# Editing a minibinder against ribosomal RNA large subunit methyltransferase H

The target is ribosomal RNA large subunit methyltransferase H from Actinomycetota, possibly a single domain of it.

Target sequence: MRVSIICVGRLTREYQGVWRHYERLLRPYLSLEVFEVPESPLALGEDQARAKEGAALLGLFRKGAFAVAVDPRGTEYSSEAWSAFLAGKKVDGQSSFQFVLGGASGLDSRVLEAAHTRWSLSSLTFPHQMARCIVLEQLYRGLRIERGEPYHH

Starting binder sequence: MEKELTAEEIYELADKQNDGAKIYFMFVGIWADENGIRLTKKELYELAEEVKREAEENGIDPFDFLRRKYR

Structure prediction before any mutation:
Amino acid sequence: MRVSIICVGRLTREYQGVWRHYERLLRPYLSLEVFEVPESPLALGEDQARAKEGAALLGLFRKGAFAVAVDPRGTEYSSEAWSAFLAGKKVDGQSSFQFVLGGASGLDSRVLEAAHTRWSLSSLTFPHQMARCIVLEQLYRGLRIERGEPYHH
Amino acid sequence: MEKELTAEEIYELADKQNDGAKIYFMFVGIWADENGIRLTKKELYELAEEVKREAEENGIDPFDFLRRKYR
């Protein structure tokens, strides 16, 4: 299973610590790549920042990968339902996944339209760096559920 | 019970939390370690819950919240 994270900007040092924790836990289960596009300045305004970041993110989409847009407008899943969704895609022969995350201004509609599915981590909006870390944690949780391995009791 | 935790002990406690709580324990643990702040088990649980509430209810970045609370 190959996973690419396509995202905006760099993580602060604190979020890098959280990220590295889950990245290490994921290593036995999947190949992980991260592609960061430049973060637009806040002074640019949300609409222009979102459009510029969206264009860069779209340029990183790969033919043959299953693209998941992480966005509050997507479908919410329980951890069990999420694990089953991924397992089902793998059974159907999908081996390459791309998770697309926006910056502080969110994902442009063109990105949402190009993705194969949309995934909401919560009905609430999370800060974008936090969302990136939650994606890794949910991937790890889903893999532990699929294998029947304890992660929390 | 009022013993201050090492960073390793915090990570072990985080790994034992339920699905909805685990990431917030990690946020608090990493932040405390980065800032040289020592927490008891009780303090860790209370702070992780508070960070969770603020992030989920108010959309506040966990590390921005922690910096404001402990500046």

Every structure and effect described here comes from a computer prediction of the interface, not from measurement.

## K16L/Y24L

This variant is a poorer predicted binder than the starting design, which remains the reference. Binder K16 only grazes target H152 and H153, while Y24, in helix 2, packs against target M130. With both leucines, the model finds no reliable placement for the binder. Losing the aromatic ring beside M130 is a plausible cause, but the edits cannot be separated.

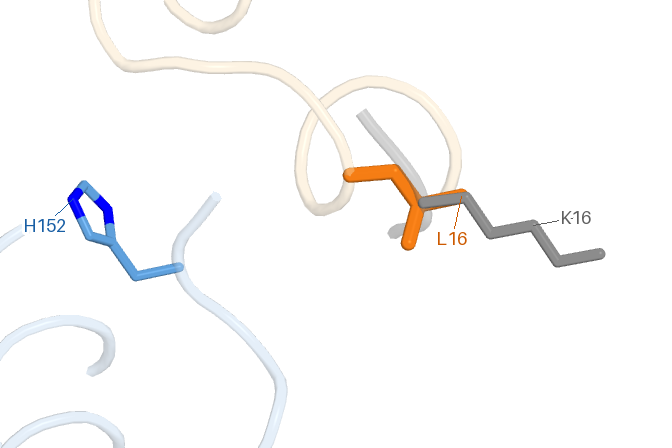
K16L near target H152, with the old side chain gray, the new one orange and target residues blue. Only one of the repeated predictions is pictured each time, with dashes for its possible hydrogen bonds; only those that persist from model to model count as bonds in the text.

## F27M

Methionine here makes a predicted binder about as good as the reference, and is not kept. In helix 2, F27 rests on target Y15, V18 and M130. M27 retains Y15 and M130 but loses V18, and binder I23 loses target Y22. A flexible nonpolar chain apparently serves about as well as the ring.

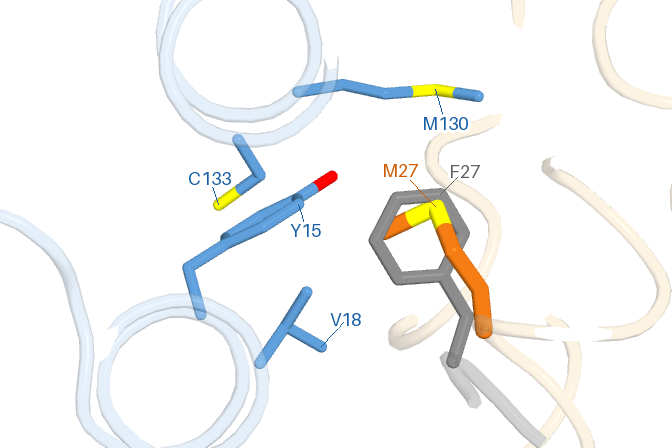
F27M beside target Y15, V18, M130 and C133.

## K16E/D19P

Predicted binding is essentially unchanged, and neither edit is retained. Binder position 16 stays at the fringe despite its reversed charge. In the following loop, P19 still packs on target R141 but cannot form the salt bridge D19 makes with it. Binder K22 gains a hydrogen bond to target Y151, which may offset that loss.

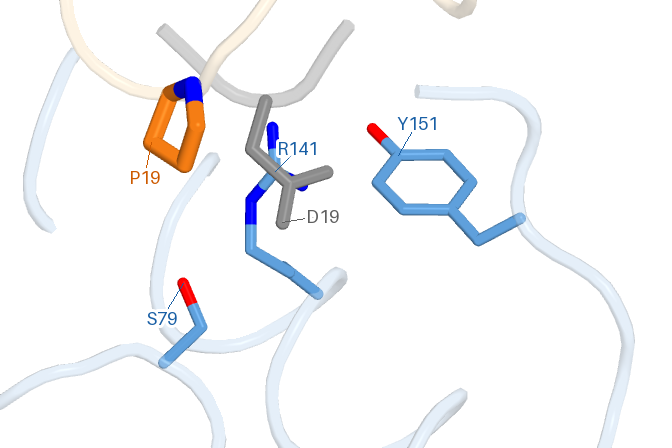
D19P with target S79, R141 and Y151.

## D15N/D61L

The pair yields a poorer predicted binder and is dropped. Binder D15, in helix 1, has little contact with the target, whereas loop residue D61 hydrogen-bonds to target Y15 and packs on Y15 and P127. Leucine cannot make that bond, which may explain why the variant has no dependable pose, though D15N could contribute.

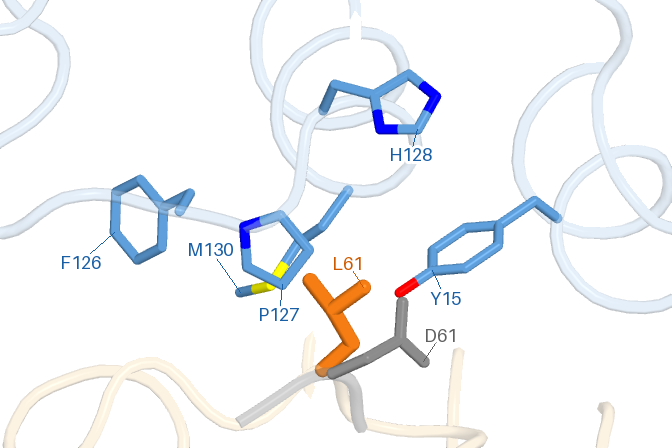
D61L, overlaid on the earlier pose, near target Y15, F126, P127 and M130.

## N18P/K22R

This is a far better predicted binder and becomes the reference. Binder K22, in helix 2, packs on target Y151 and hydrogen-bonds to its backbone, but lies near the like charge of target R141. R22 remains near that charge, yet packs on R141 and E137 and forms a salt bridge with E137. Its broad, flat guanidinium group plausibly suits this mixed-charge surface.

Loop residue N18 only brushes R141, and P18 makes no lasting contact, though it may stiffen the loop. Nearby, binder D19 trades its R141 salt bridge for a hydrogen bond to the backbone of target S79, and binder D15 gains a backbone hydrogen bond to R141. Neither edit can claim the improvement alone.

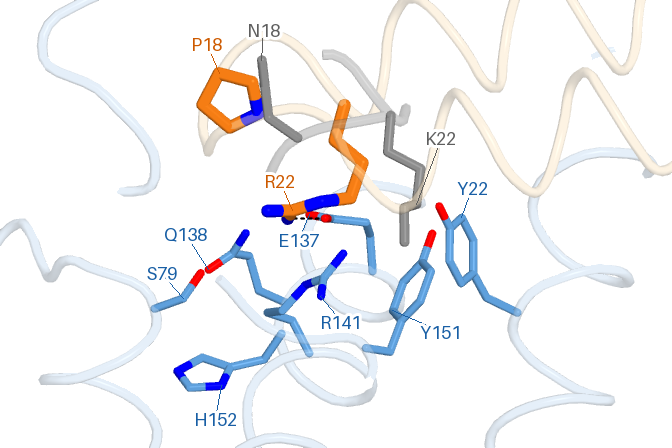
K22R and N18P with target S79, E137, R141 and Y151.

## D19E/F63L

These edits give a poorer predicted binder, so the reference stands. E19 keeps a hydrogen bond to target S79 but loses the one to its backbone. In helix 4, F63 packs on target E14 and Y15, whereas the smaller L63 hardly reaches Y15. The binder shifts, separating its I23 from target E137 and its Y24 from target M130. New contacts from binder E8 to target H21 and R24 evidently do not compensate.

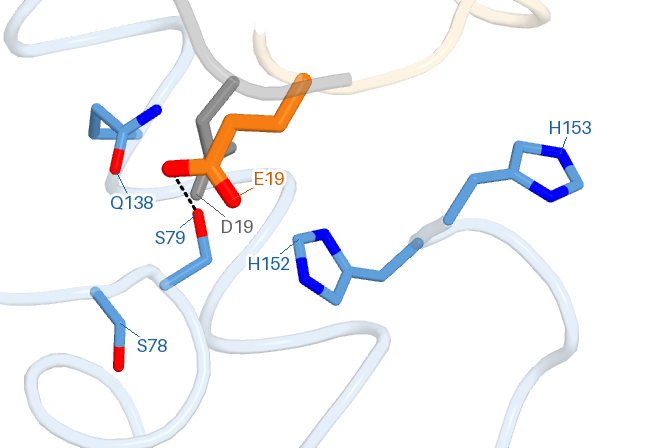
D19E near target S78, S79 and Q138.

## Y11L/I23A

The result is a far poorer predicted binder, and it is discarded. In helix 1, L11 packs on target H21 as Y11 does. In helix 2, I23 spans target I134 and E137, but A23 reaches only I134, and binder M26 loses target H21 while gaining E137. Underfilling the space at position 23 is a likely cost, although Y11L may share the blame.

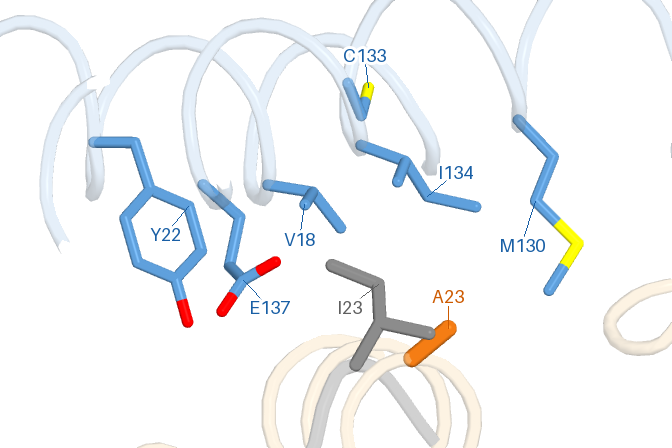
I23A among target Y22, M130, I134 and E137.

## D15E/E34Q

Together these make a better predicted binder, and both are carried forward. Binder D15 forms a salt bridge and a backbone hydrogen bond with target R141 and packs on Y151; the longer E15 pairs with target R144 instead. In helix 2, E34 only skims target R13, E14 and G17, while Q34 hydrogen-bonds to the R13 backbone. The amide can donate a hydrogen bond and removes a negative charge near E14. Either edit could account for the gain.

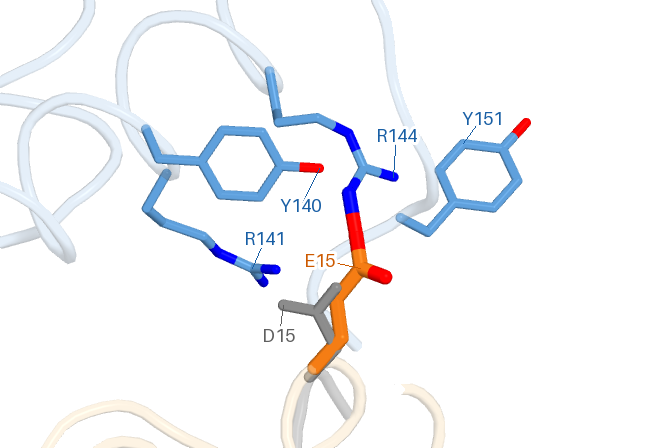
D15E with target Y140, R141, R144 and Y151.

## M26Q/E56D

A far poorer predicted binder results, and the reference is unchanged. Binder M26, in helix 2, lies against target H21 and Y22, but Q26 keeps only Y22. In helix 3, D56 packs on target L124 just as E56 does. The visible loss is thus at position 26, where a polar amide may suit two aromatic rings less well than methionine, but no variant isolates it.

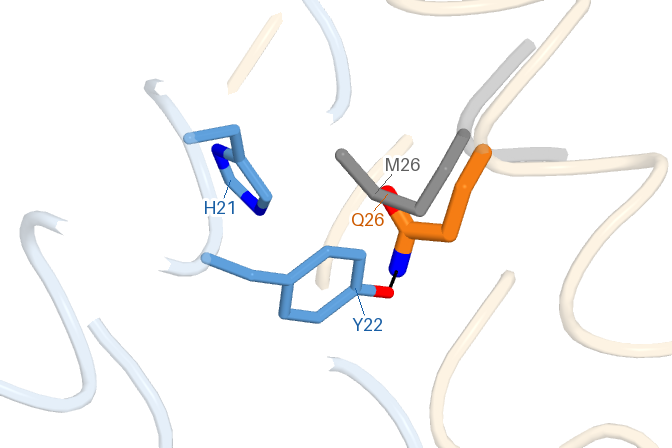
M26Q against target H21 and Y22.

## W31F

This single edit produces a better predicted binder, the new reference. Both tryptophan and phenylalanine at this helix 2 position make only glancing contact with target E14, so the contacts do not explain the gain. The smaller ring might fit better within the binder itself.

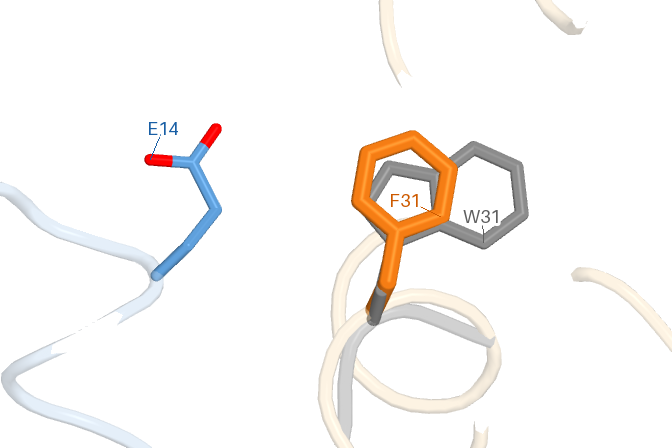
W31F near target E14.

## Q34D/F63H

The variant is a far poorer predicted binder and is set aside. In the reference, Q34 packs on target R13 and makes hydrogen bonds with it involving both backbones, while F63 covers target E14, Y15 and V18. After the edits, no pose is predicted with confidence. Aspartate is shorter and charged, and histidine is more polar than phenylalanine, so both sites may suffer.

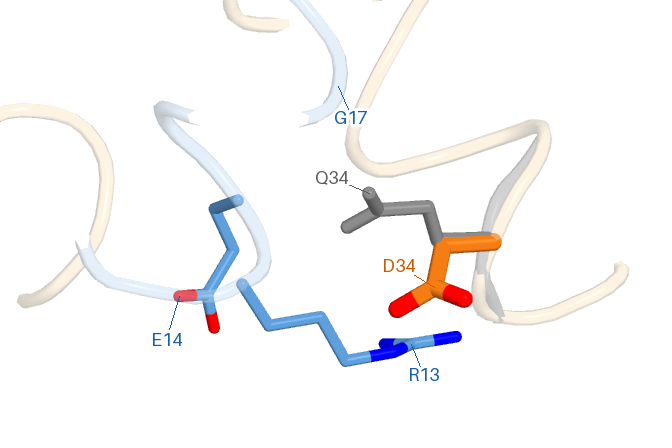
Q34D, overlaid on the earlier pose, with target R13, E14 and G17.

## F27A/I30V

As a predicted binder, this variant roughly matches the reference and is not adopted. A27 gives up the packing of F27 on target Y15, V18 and M130, only grazing V18. V30 keeps the contacts of I30 with target G17 and V18 and adds E14. Binder E15 gains hydrogen bonds to target H21 and Y22, which may compensate. As with F27M, the ring at position 27 appears dispensable despite its extensive packing.

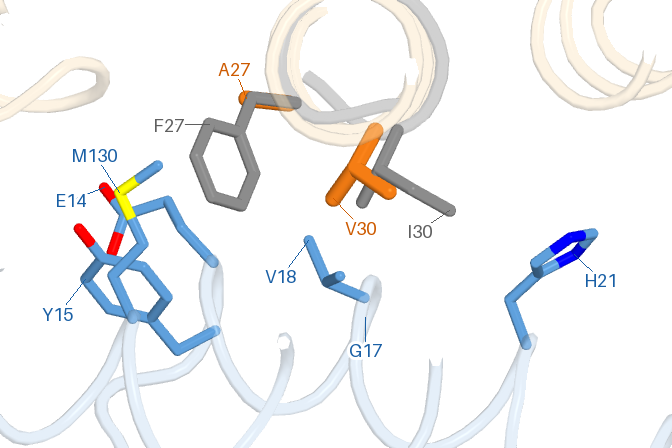
I30V and F27A with target E14, Y15, G17, V18 and M130.

## F31H/F63R

Replacing both phenylalanines gives a far poorer predicted binder, which is not kept. H31 has no steady contact with the target. R63 leaves target E14, Y15 and V18 for P127, and the binder moves, again losing the packing of its I23 on target E137 and its Y24 on target M130. A charged chain probably fits the largely nonpolar site of F63 badly, though H31 may also disturb the binder.

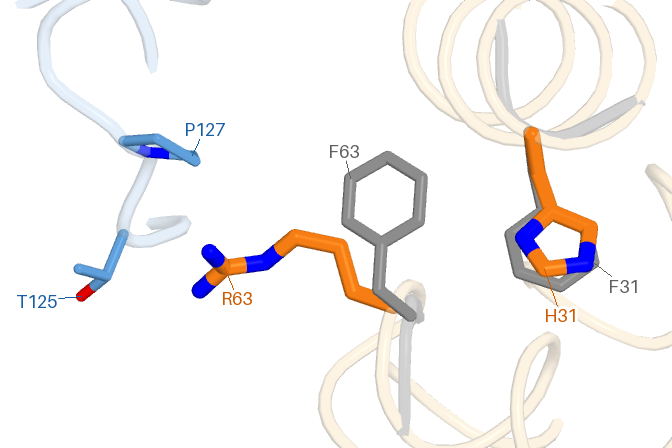
F63R and F31H near target T125 and P127, with the old binder overlaid on the new pose.

## Q34G

Glycine alone makes a far poorer predicted binder, so Q34 stays. The packing and hydrogen bonds with target R13 disappear, leaving only a faint touch on target E14. Glycine also tends to destabilize helices, which may add to the cost of losing the side chain.

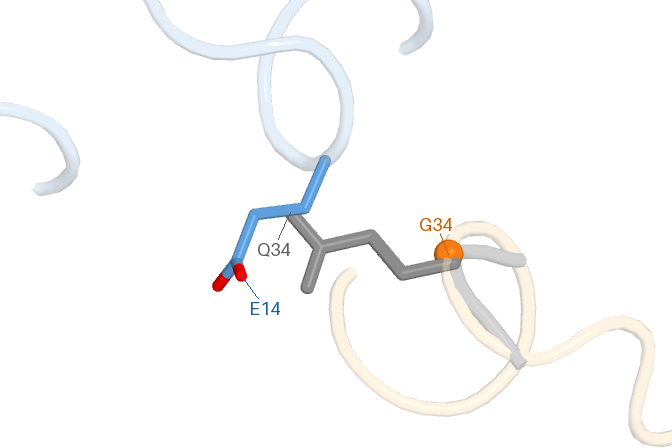
Q34G near target E14, with the old binder overlaid on the new pose.

## Q34N

With asparagine, the design is a poorer predicted binder, and Q34 again stays. N34 retains the amide but is one methylene shorter and holds no consistent contact with the target. Alongside Q34G, this suggests that the position needs enough length to reach target R13.

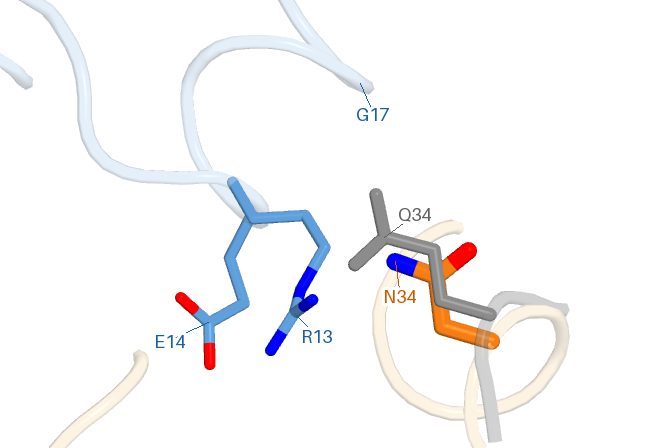
Q34N with target R13, E14 and G17.

## Q17Y

This loop edit leaves a far poorer predicted binder and is rejected. Binder Q17 just brushes target R141, and Y17 makes no steady contact. The larger changes are indirect: binder D19 returns to a salt bridge with R141, and binder R22 exchanges its packing on target E137 and R141 for Y151. The bulky ring may rearrange the loop and displace R22.

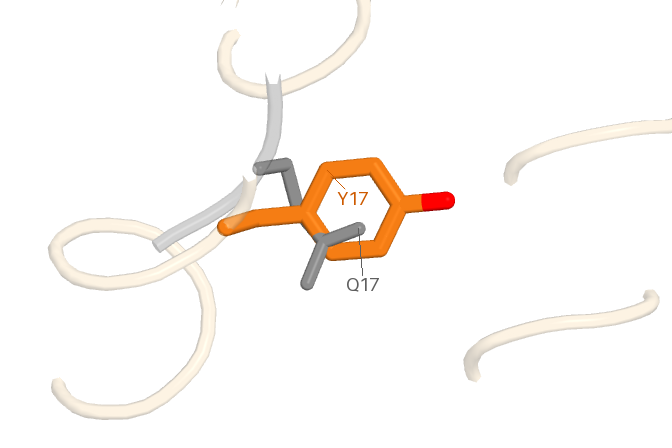
Q17Y, with no target residue close enough to be drawn.

## F27I/F63N

This pair is a far poorer predicted binder and is not carried forward. I27 packs on target F126 in place of Y15, V18 and M130, and N63 abandons target E14, Y15 and V18, barely reaching P127 and M130. The pose shifts, and binder I23 and Y24 lose target E137 and M130, respectively. Since position 27 tolerates other edits, F63N is the likelier cause, although β-branched isoleucine may bring its own penalty.

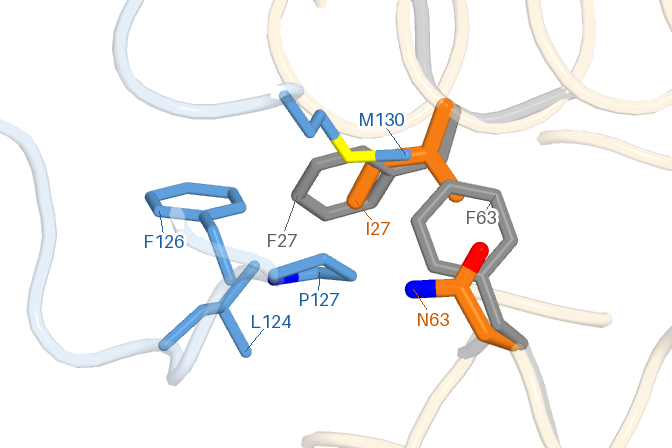
F27I and F63N near target L124, F126, P127 and M130, with the old binder overlaid on the new pose.

## D19P/R22Y

The outcome is a far poorer predicted binder, and the reference holds. P19 packs on target R141 but loses the hydrogen bond of D19 to target S79. The binder's new Y22 packs on target Y22, E137 and Y151, yet cannot replace the salt bridge between R22 and E137. D19P is tolerated alongside K16E, which points toward R22Y, though that comparison uses a different reference.

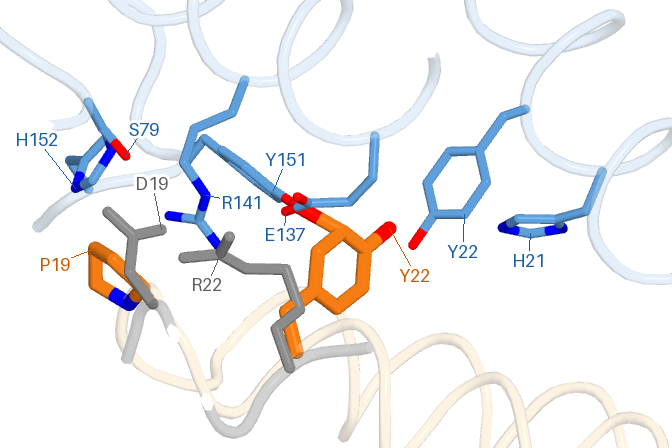
R22Y and D19P with target Y22, S79, E137, R141 and Y151.

## The best design

The best design carries D15E/N18P/K22R/W31F/E34Q. It is a far better predicted binder than the start, with a confidently modelled interface.

Final sequence: MEKELTAEEIYELAEKQPDGARIYFMFVGIFADQNGIRLTKKELYELAEEVKREAEENGIDPFDFLRRKYR

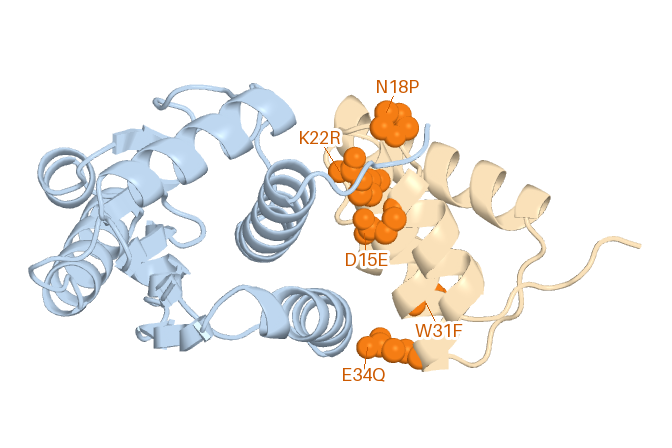
The final complex, with the target pale blue, the binder pale orange and side chains that differ from the start as orange spheres.

## What this target wants

The predictions favor a nonpolar center on binder helix 2: I23 against target I134 and E137, Y24 against M130, and M26 against H21 and Y22. They also favor binder F63 over target E14, Y15 and V18. Every variant replacing F63 shifts or loses its pose, although each carries a second edit. Positions 27 and 30 are more forgiving, accepting M27 alone or A27 with V30.

Around this center, the favored polar contacts are binder R22 with target E137, D19 with S79, D61 with Y15, and Q34 with R13. The evidence is most direct for Q34, where both shorter replacements are poorer on their own. Phenylalanine is preferred to tryptophan at binder position 31, and E15 and P18 each arrive as part of a favorable pair.

The predictions argue against tyrosine at binder position 17, a short side chain at 34 and, less directly, smaller or more polar residues at 23, 24, 26 and 63, or loss of the positive charge at 22.